Side-chain swaps in a minibinder against a Bacillaceae cytosolic protein

The target, a cytosolic protein from Bacillaceae or possibly one domain of it: MERDIHSGYNDLKQVEIEMFVETAEKMVGQATMSLDRDMLEGAKQAIANAHDQLSRARRQATGVDEEFLSHYEQKLAKAEHQLNEALR

The starting minibinder, 93 residues long: SVTLFHDKRKGTFHISVDLDGEEFWFRLSERDYRELKRFARRNALGIQIMESEKKGVILIHVEMSDEAARRALEIIAEAGVEPMYRVPDLAAQ

Computed backbone of the complex, before any changes:
């Protein structure tokens, strides 16, 4: 399982997860401020996309840091909760 | 969907293509990166482009139809780019 090759993939995959989750957080923040219908729908899609990426990372995880995944899953759950509260 | 990577620290370019629940990874020349970036932007579904820079890596993620993602794989193959890494289902599927 090497080594530099697998390490390179894991680094890029982690950066990718960060982008998806942080994008979802930003879109939720913007949507909850505006309550614009299109922005709320975009935030829902961003949440779904981030969930897909985290789910794939867990299914493919050999060498993926559990603390990393849990941290970003928690960040995403908080953003999802914020969005759900705004939709009430 | 596709994700383009420009690692500015290492001077490398990559693309991952997600099709049918599998990821295909390729290392690209700068020329191929630019061509695939242009292709991906033309084939984005609505506003489904995400662009970010983290730790010196520029990422561009584009949601596209399965047909468009399959076309991206054809472009990669026509350019003579070989799969460099297949993130295997590392036995953990």
């Amino acid at each position: 399982m090497e080594r530099d090759i697998h390490s390179g993939y894991n680094d890029l995959k982690q950066v990718e997860i960060e982008m998806f989750v942080e994008t979802a957080e930003k879109m939720v923040g913007q949507a909850t401020m505006s309550l614009d219908r299109d922005m709320l729908e975009g935030a829902k899609q961003a949440i779904a996309n981030a969930h897909d990426q985290l789910s794939r990372a867990r299914r493919q995880a050999t060498g993926v840091d559990e603390e990393f995944l849990s941290h970003y899953e928690q960040k995403l759950a908080k953003a999802e909760h914020q969005l759900n509260e705004a939709l009430r | 969907s596709v994700t383009l990577f420009h690692d500015k620290r290492k001077g490398t370019f990559h693309i991952s293509v997600d099709l049918d629940g599998e990821e295909f990874w390729f290392r690209l020349s700068e020329r191929d990166y630019r061509e695939l970036k242009r292709f991906a932007r033309r084939n984005a579904l609505g506003i489904q482009i995400m662009e970010s820079e983290k730790k010196g890596v520029i990422l561009i993620h584009v949601e596209m139809s399965d047909e468009a993602a399959r076309r991206a794989l054809e472009i990669i193959a026509e350019a003579g780019v070989e799969p460099m890494y297949r993130v295997p289902d590392l036995a953990a599927q």

The site is largely helical. The target offers nonpolar surface at I5, Y9, L12, V15, M19 and F20, mixed with charges at K13, E16, E18, E22 and R56. The binder meets it mainly with β-strands, placing F5, W25, M50, L59 and Y85 against the nonpolar parts, while D18, E23, K54 and K55 form salt bridges.

All structures and outcomes here come from computation, and none has been checked by experiment. Each step alters the parent, meaning the best design so far, and is judged against it. Residues belong to the binder unless marked as the target's.

Step 1. Y85F removes the hydroxyl from a strand 6 tyrosine that rests on target I5 and Y9. The swap is computed to be neutral, and the parent stays. F85 touches the same two residues, which suggests that the ring does the work in this pose.

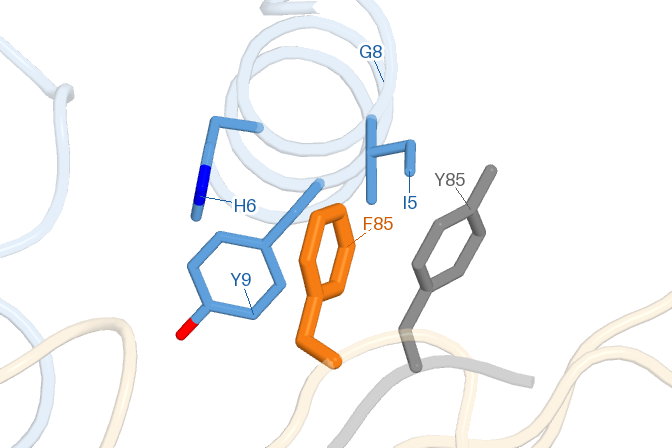
Y85F beside target I5, H6, G8 and Y9, with the old side chain in gray, the new one in orange and target residues in blue. These views use one predicted model apiece and draw its polar contacts as dashes; the text counts only contacts that most of the models share.

Step 2. Q48N+A92F shortens a strand 4 glutamine that grazes target Q45 and N49, and enlarges a loop alanine with no lasting target contact. The pair makes no computed difference and is dropped. Neither new residue settles against the target, so the added ring apparently finds nothing to cover.

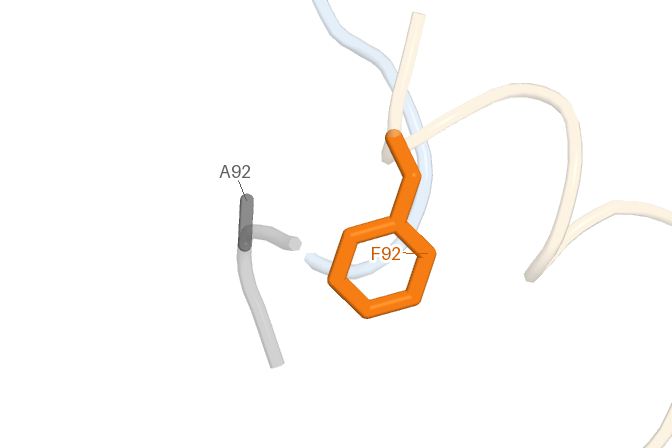
A92F, with the old binder overlaid on the new pose and no target residue near enough to draw.

Step 3. L90Y puts an aromatic ring in place of a loop leucine lying against target T62. The computed result is level with the parent, so leucine remains. Y90 has no stable partner on the target, implying that the T62 contact is worth little at this stage.

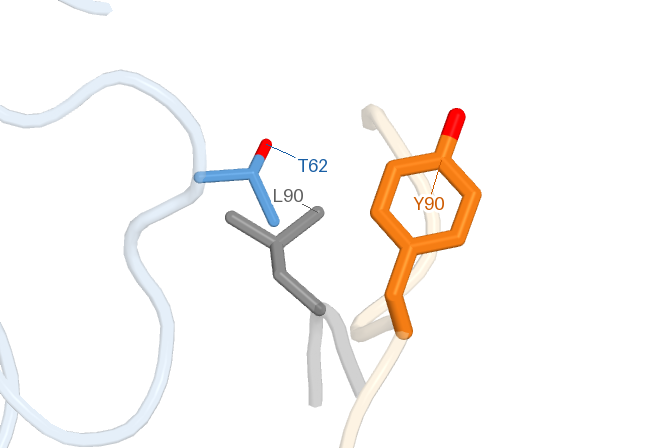
L90Y near target T62, with the old binder overlaid on the new pose.

Step 4. W25Y+Y85H shrinks two aromatics: W25 on strand 3 covers target Y9 and L12, and Y85 meets target I5 and Y9. Together they are computed to be neutral and are not kept. Y25 retains only target Y9, and H85 just brushes target H6. The contacts do not explain why this thinner packing is tolerated.

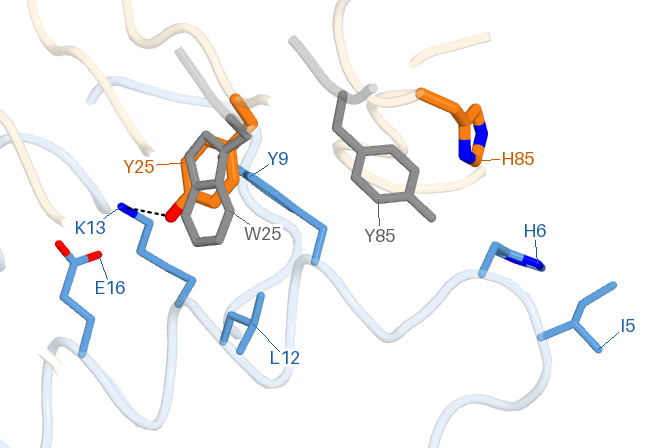
W25Y+Y85H with target I5, H6, Y9 and L12.

Step 5. P88R replaces a loop proline that has no regular contact with the target. This swap is computed to be favorable and enters the parent. R88 only skims target Q60, but the pose shifts: T3 now packs against target E16 and M50 against target M19, while Y85 leaves target Y9. Proline restricts the backbone, so the gain may come from letting the loop and binder resettle.

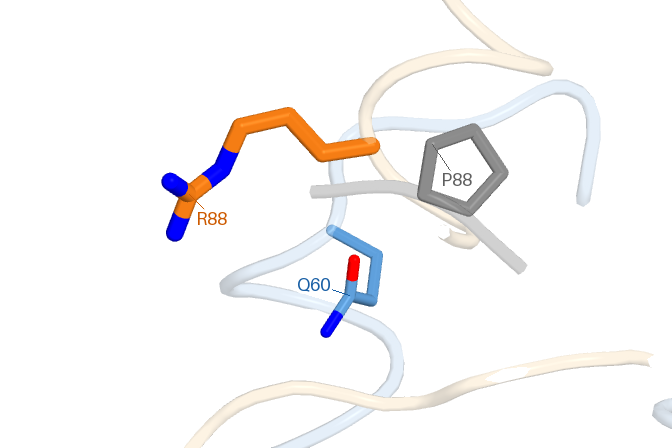
P88R beside target Q60.

Step 6. V87W enlarges the neighboring loop valine, which touches target Y9 and Q60. The change is computed to be unfavorable, and valine stays. W87 holds target Q60 but loses target Y9. The pose moves, returning Y85 to target Y9 and undoing the packing of T3 on target E16. The indole is probably too bulky for the parent's arrangement.

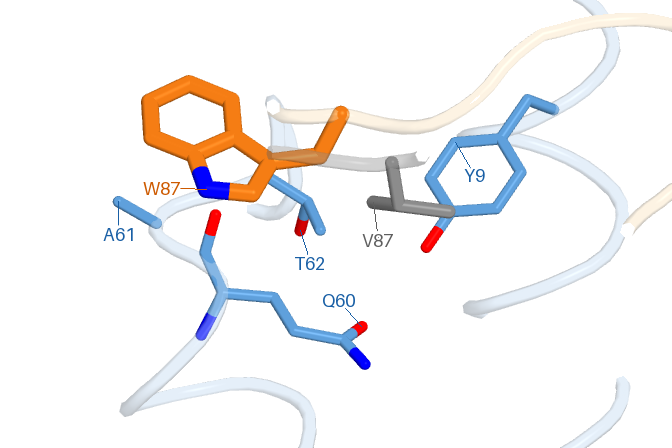
V87W with target Y9, Q60, A61 and T62.

Step 7. K54R+L59W changes a loop lysine that lies on target E18 and pairs with target E22, along with a strand 5 leucine touching target V15, E16 and M19. Computed to be strongly unfavorable, the pair is discarded. R54 bridges to both target E18 and E22, and W59 hydrogen-bonds to target E16 and reaches target F20. Yet the packing that T3 and M50 gained in step 5 disappears. A large central ring may disturb its neighbors, though the two swaps cannot be separated.

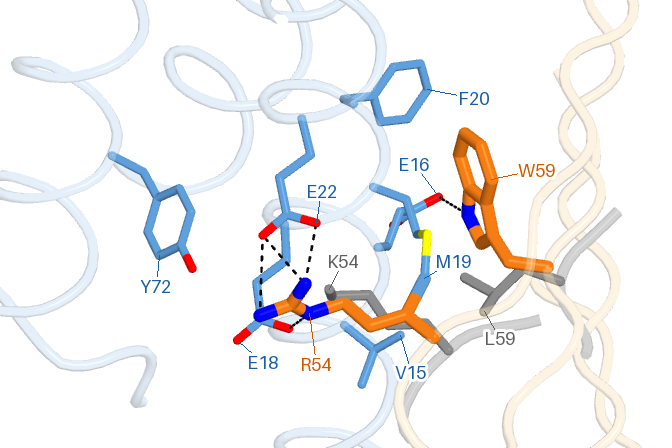
K54R+L59W with target V15, E16, E18, M19, F20 and E22.

Step 8. D18E+E23P alters two acids. D18 on strand 2 pairs with target R56, while E23 on strand 3 pairs with target K13 and both packs against and hydrogen-bonds to target Y9. The combination is computed to be unfavorable and is set aside. The longer acid keeps its salt bridge, but P23 merely grazes target Q60. Proline is the likelier cause, since it removes the charge and fits poorly in most strands.

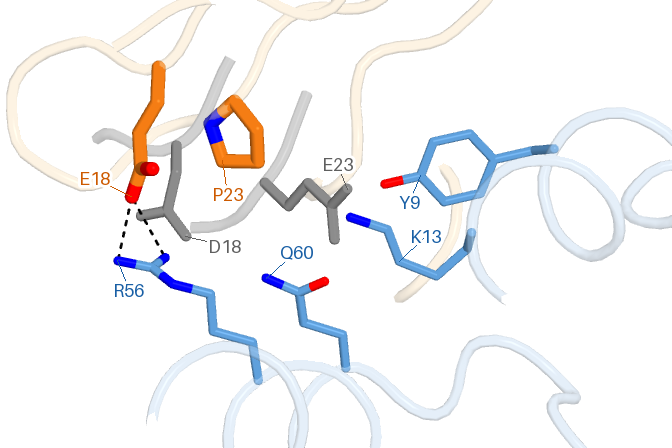
D18E+E23P with target Y9, K13, R56 and Q60.

Step 9. M50V shortens a strand 4 methionine lying across target M19 and F20. Its effect is computed to be neutral, leaving the parent unchanged. Valine no longer reaches the target reliably. Its preference for strands might offset the lost packing, but the contacts alone give no explanation.

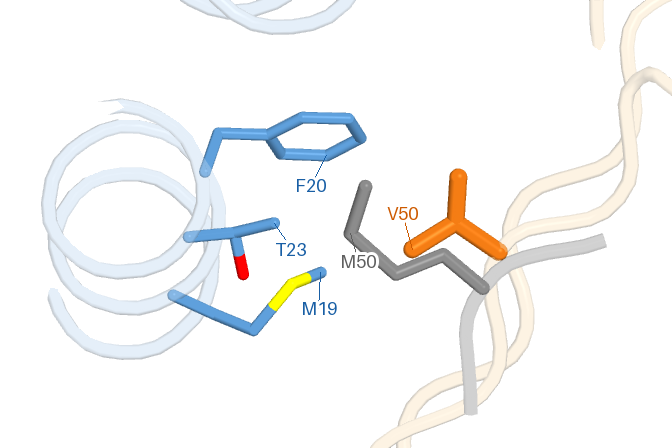
M50V with target M19, F20 and T23.

Step 10. D18Q removes the charge from the aspartate that packs and pairs with target R56. The variant is computed to be on a par with the parent, which keeps D18. Q18 still lies against that arginine and hydrogen-bonds to it, so a neutral polar partner seems sufficient.

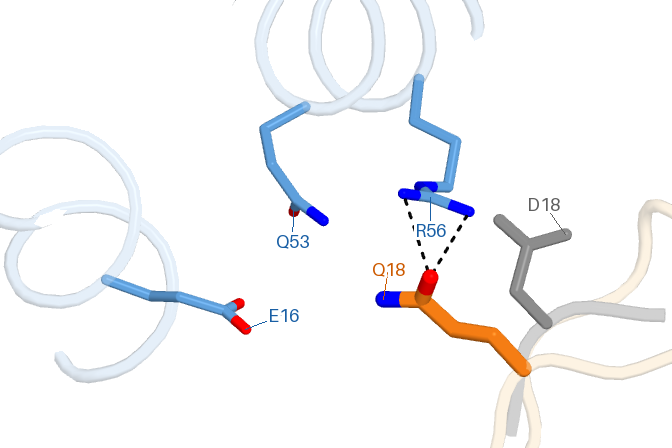
D18Q with target E16, Q53 and R56.

Step 11. F5M trades a strand 1 ring, pressed against target L12 and E16, for a flexible chain. The swap is computed to be strongly favorable and joins P88R in the parent. M5 only lightly touches target L12, V15 and E16, but the binder shifts. W25 gains target E16, and Q48 packs against target A46 and hydrogen-bonds to target N49. Meanwhile T3 leaves target E16, and E23 loses its hydrogen bond to target Y9. Removing the rigid ring plausibly lets the whole sheet seat better.

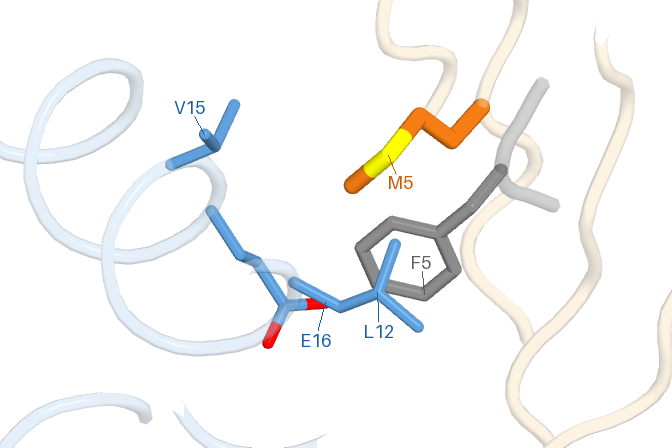
F5M with target L12, V15 and E16.

Step 12. D18E+L59M lengthens the acid paired with target R56 and replaces the leucine now sitting on target E16, M19 and F20. The outcome is computed to be strongly unfavorable, so neither is kept. The new glutamate touches target R56 without a salt bridge, and M59 trades target F20 for target L12 and V15. The contacts that W25 and Q48 just gained vanish, suggesting that one or both swaps undo the improved fit.

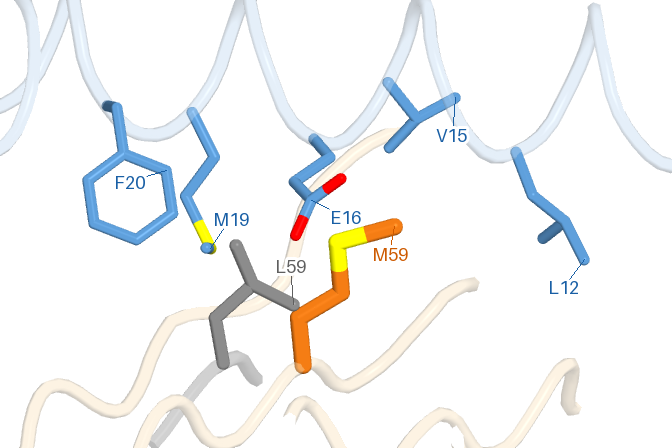
L59M with target L12, V15, E16, M19 and F20.

Step 13. L59K+A91I puts a charge in place of the same leucine and enlarges a loop alanine that skims target Q60, A61 and T62. This pair is computed to be strongly unfavorable and is dropped. The model cannot place the binder reliably, so new contacts cannot be read. Burying lysine beside target M19 and F20 is a plausible cost, although A91I may contribute.

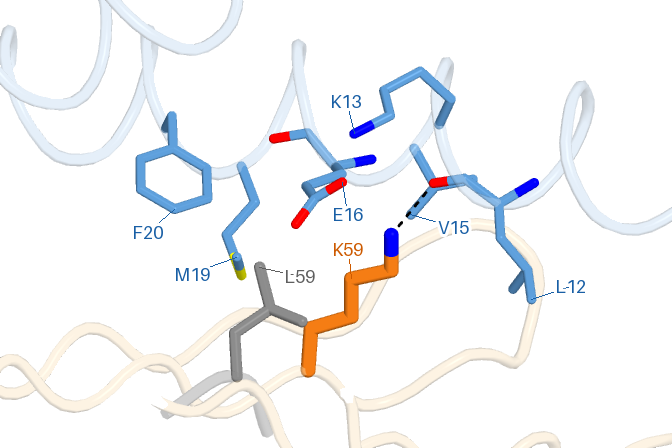
L59K with target L12, V15, E16, M19 and F20.

Step 14. E23D shortens the glutamate that pairs with target K13, hydrogen-bonds to target Q60 and sits near the like-charged target E16. The shorter acid is computed to be unfavorable, and glutamate stays. D23 keeps the salt bridge and the nearby repulsion but loses target Q60, while L90 lets go of target H6. Reach appears to matter here even when charge is preserved.

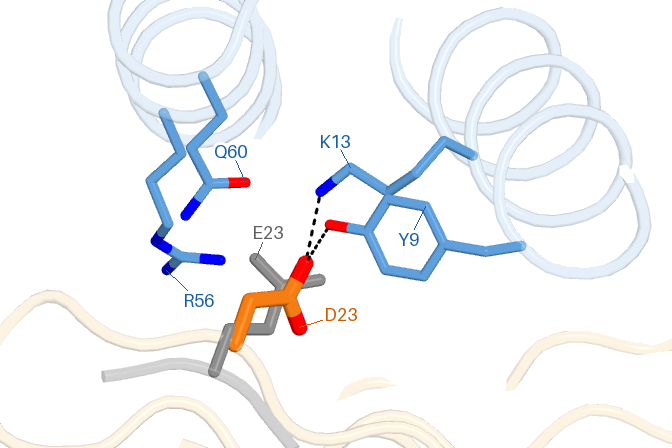
E23D with target Y9, K13, R56 and Q60.

Step 15. E51S+Q93D changes a strand 4 glutamate that brushes target M19 and the terminal glutamine, which rests on target H6. The computed effect is neutral, and the parent stands. S51 stays marginal, and both D93 and L90 lose target H6. Gains elsewhere, including a salt bridge from D89 to target R59, may balance the losses.

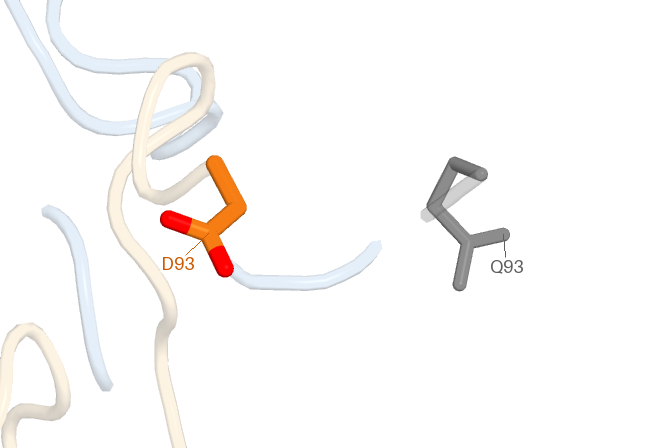
Q93D, with the old binder overlaid on the new pose and no target residue within drawing range.

Step 16. G46R+H61Y adds a side chain at a strand 4 glycine with no stable target contact and enlarges a strand 5 histidine resting on target F20. The pair is computed to be favorable, and both swaps pass into the parent. R46 lies against target Q45, and Y61 spans target F20 and N49. Y85 also gains target L12, and L90 gains target T62. Wider coverage probably helps, but neither swap can be credited alone.

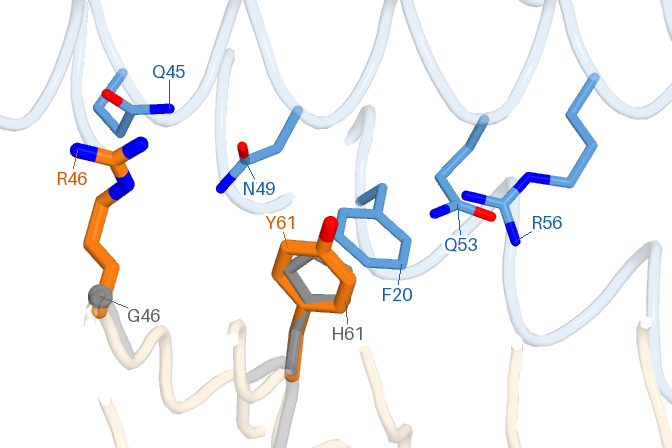
G46R+H61Y with target F20, Q45 and N49.

Step 17. E23Y+E51Q removes two charges. E23 now bridges target K13 and R56 and hydrogen-bonds to target Q60, whereas E51 only grazes target M19 and K26. Computed to be unfavorable, the variant is left behind. Y23 packs against target R56 and Q60 and hydrogen-bonds to the arginine, but both salt bridges are gone. Since Q51 remains peripheral, position 23 is the likelier source of the loss.

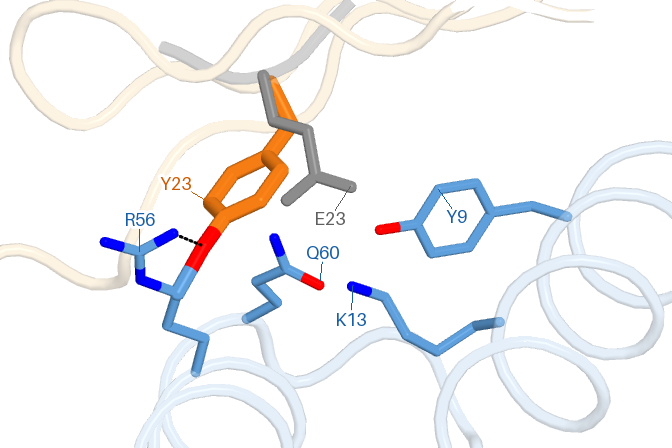
E23Y with target Y9, K13, R56 and Q60.

Step 18. W25Y+M50I changes the tryptophan covering target Y9, L12 and E16 and the methionine on target M19, F20 and T23. The result is computed to be unfavorable, so the parent holds. Y25 trades packing on target E16 for a hydrogen bond, and I50 keeps the same partners. Elsewhere, Q48 loses target A46, K55 its salt bridge to target E22, and Y85 target G8. Swaps at these positions were tolerated in steps 4 and 9, so the present pose may be more sensitive to their shape.

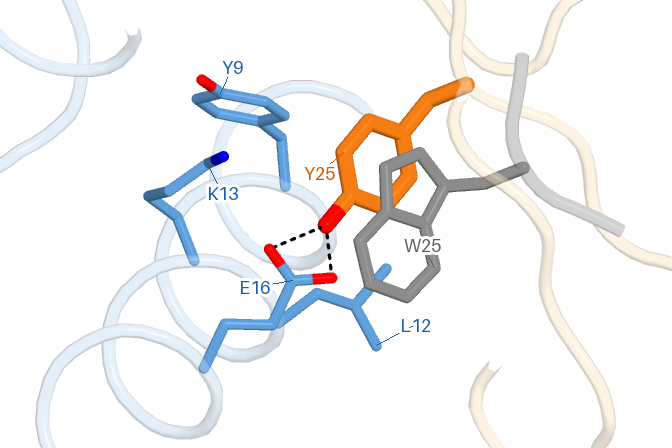
W25Y with target Y9, L12, K13 and E16.

Step 19. M5A+V87L trims the methionine on target V15 and E16 and lengthens the valine on target Y9 and Q60. These swaps are computed to be strongly unfavorable and are not adopted. A5 touches only target L12, and L87 loses target Y9, as W87 did. W25 also loses target E16, and Q48 target A46. Alanine may be too small and leucine too long, though their shares of the loss are unknown.

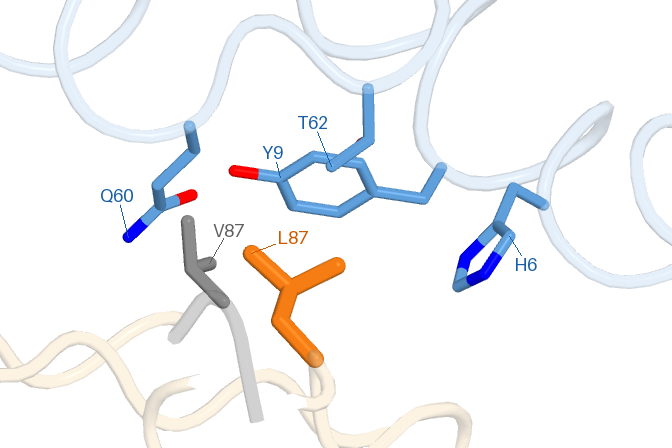
V87L with target H6, Y9, Q60 and T62, the old binder overlaid on the new pose.

The best design overall carries F5M+G46R+H61Y+P88R: SVTLMHDKRKGTFHISVDLDGEEFWFRLSERDYRELKRFARRNALRIQIMESEKKGVILIYVEMSDEAARRALEIIAEAGVEPMYRVRDLAAQ

Its interface is modelled with confidence and is computed to be far more favorable than that of the starting design.

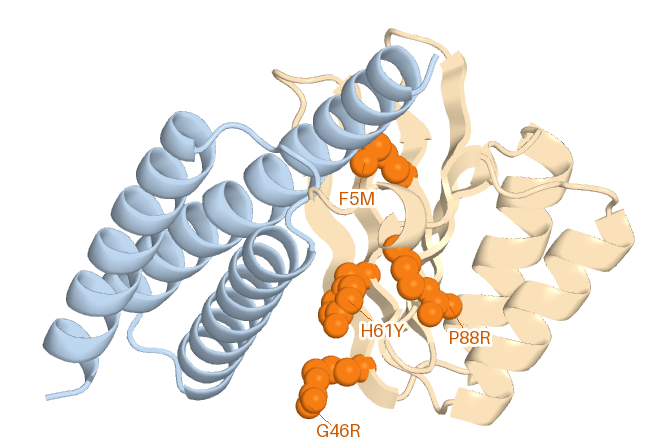
The whole final complex, with the target in pale blue, the binder in pale orange and the side chains of F5M+G46R+H61Y+P88R as orange spheres.

Against this target, the predictions favor a nonpolar center with carefully sized side chains. Position 5 does best with methionine over target V15 and E16, where phenylalanine fares much worse. Position 59 is best left as leucine on target E16, M19 and F20, since tryptophan, methionine and lysine each accompany a large loss, though always with a second swap. W25 and M50 extend this surface toward target Y9 and T23. Nearby, Y85, a compact V87 and L90 gather around target Y9, and both larger residues tried at 87 lose that contact.

Among the polar positions, the predictions favor glutamate at 23, long enough to reach target K13, R56 and Q60. Position 18 accepts aspartate or glutamine opposite target R56, while glutamate appears only in unfavorable pairs. R46 and Y61, taken together, join Q48 in covering target Q45, A46 and N49, and arginine is preferred to proline at loop position 88.

The modelled results argue against extra bulk at 59 or 87, charge at 59, a shortened or uncharged residue at 23, and possibly a very small one at 5. They also favor judging a swap by how the whole binder sits, because two of the improvements come from residues that hardly touch the target when first introduced.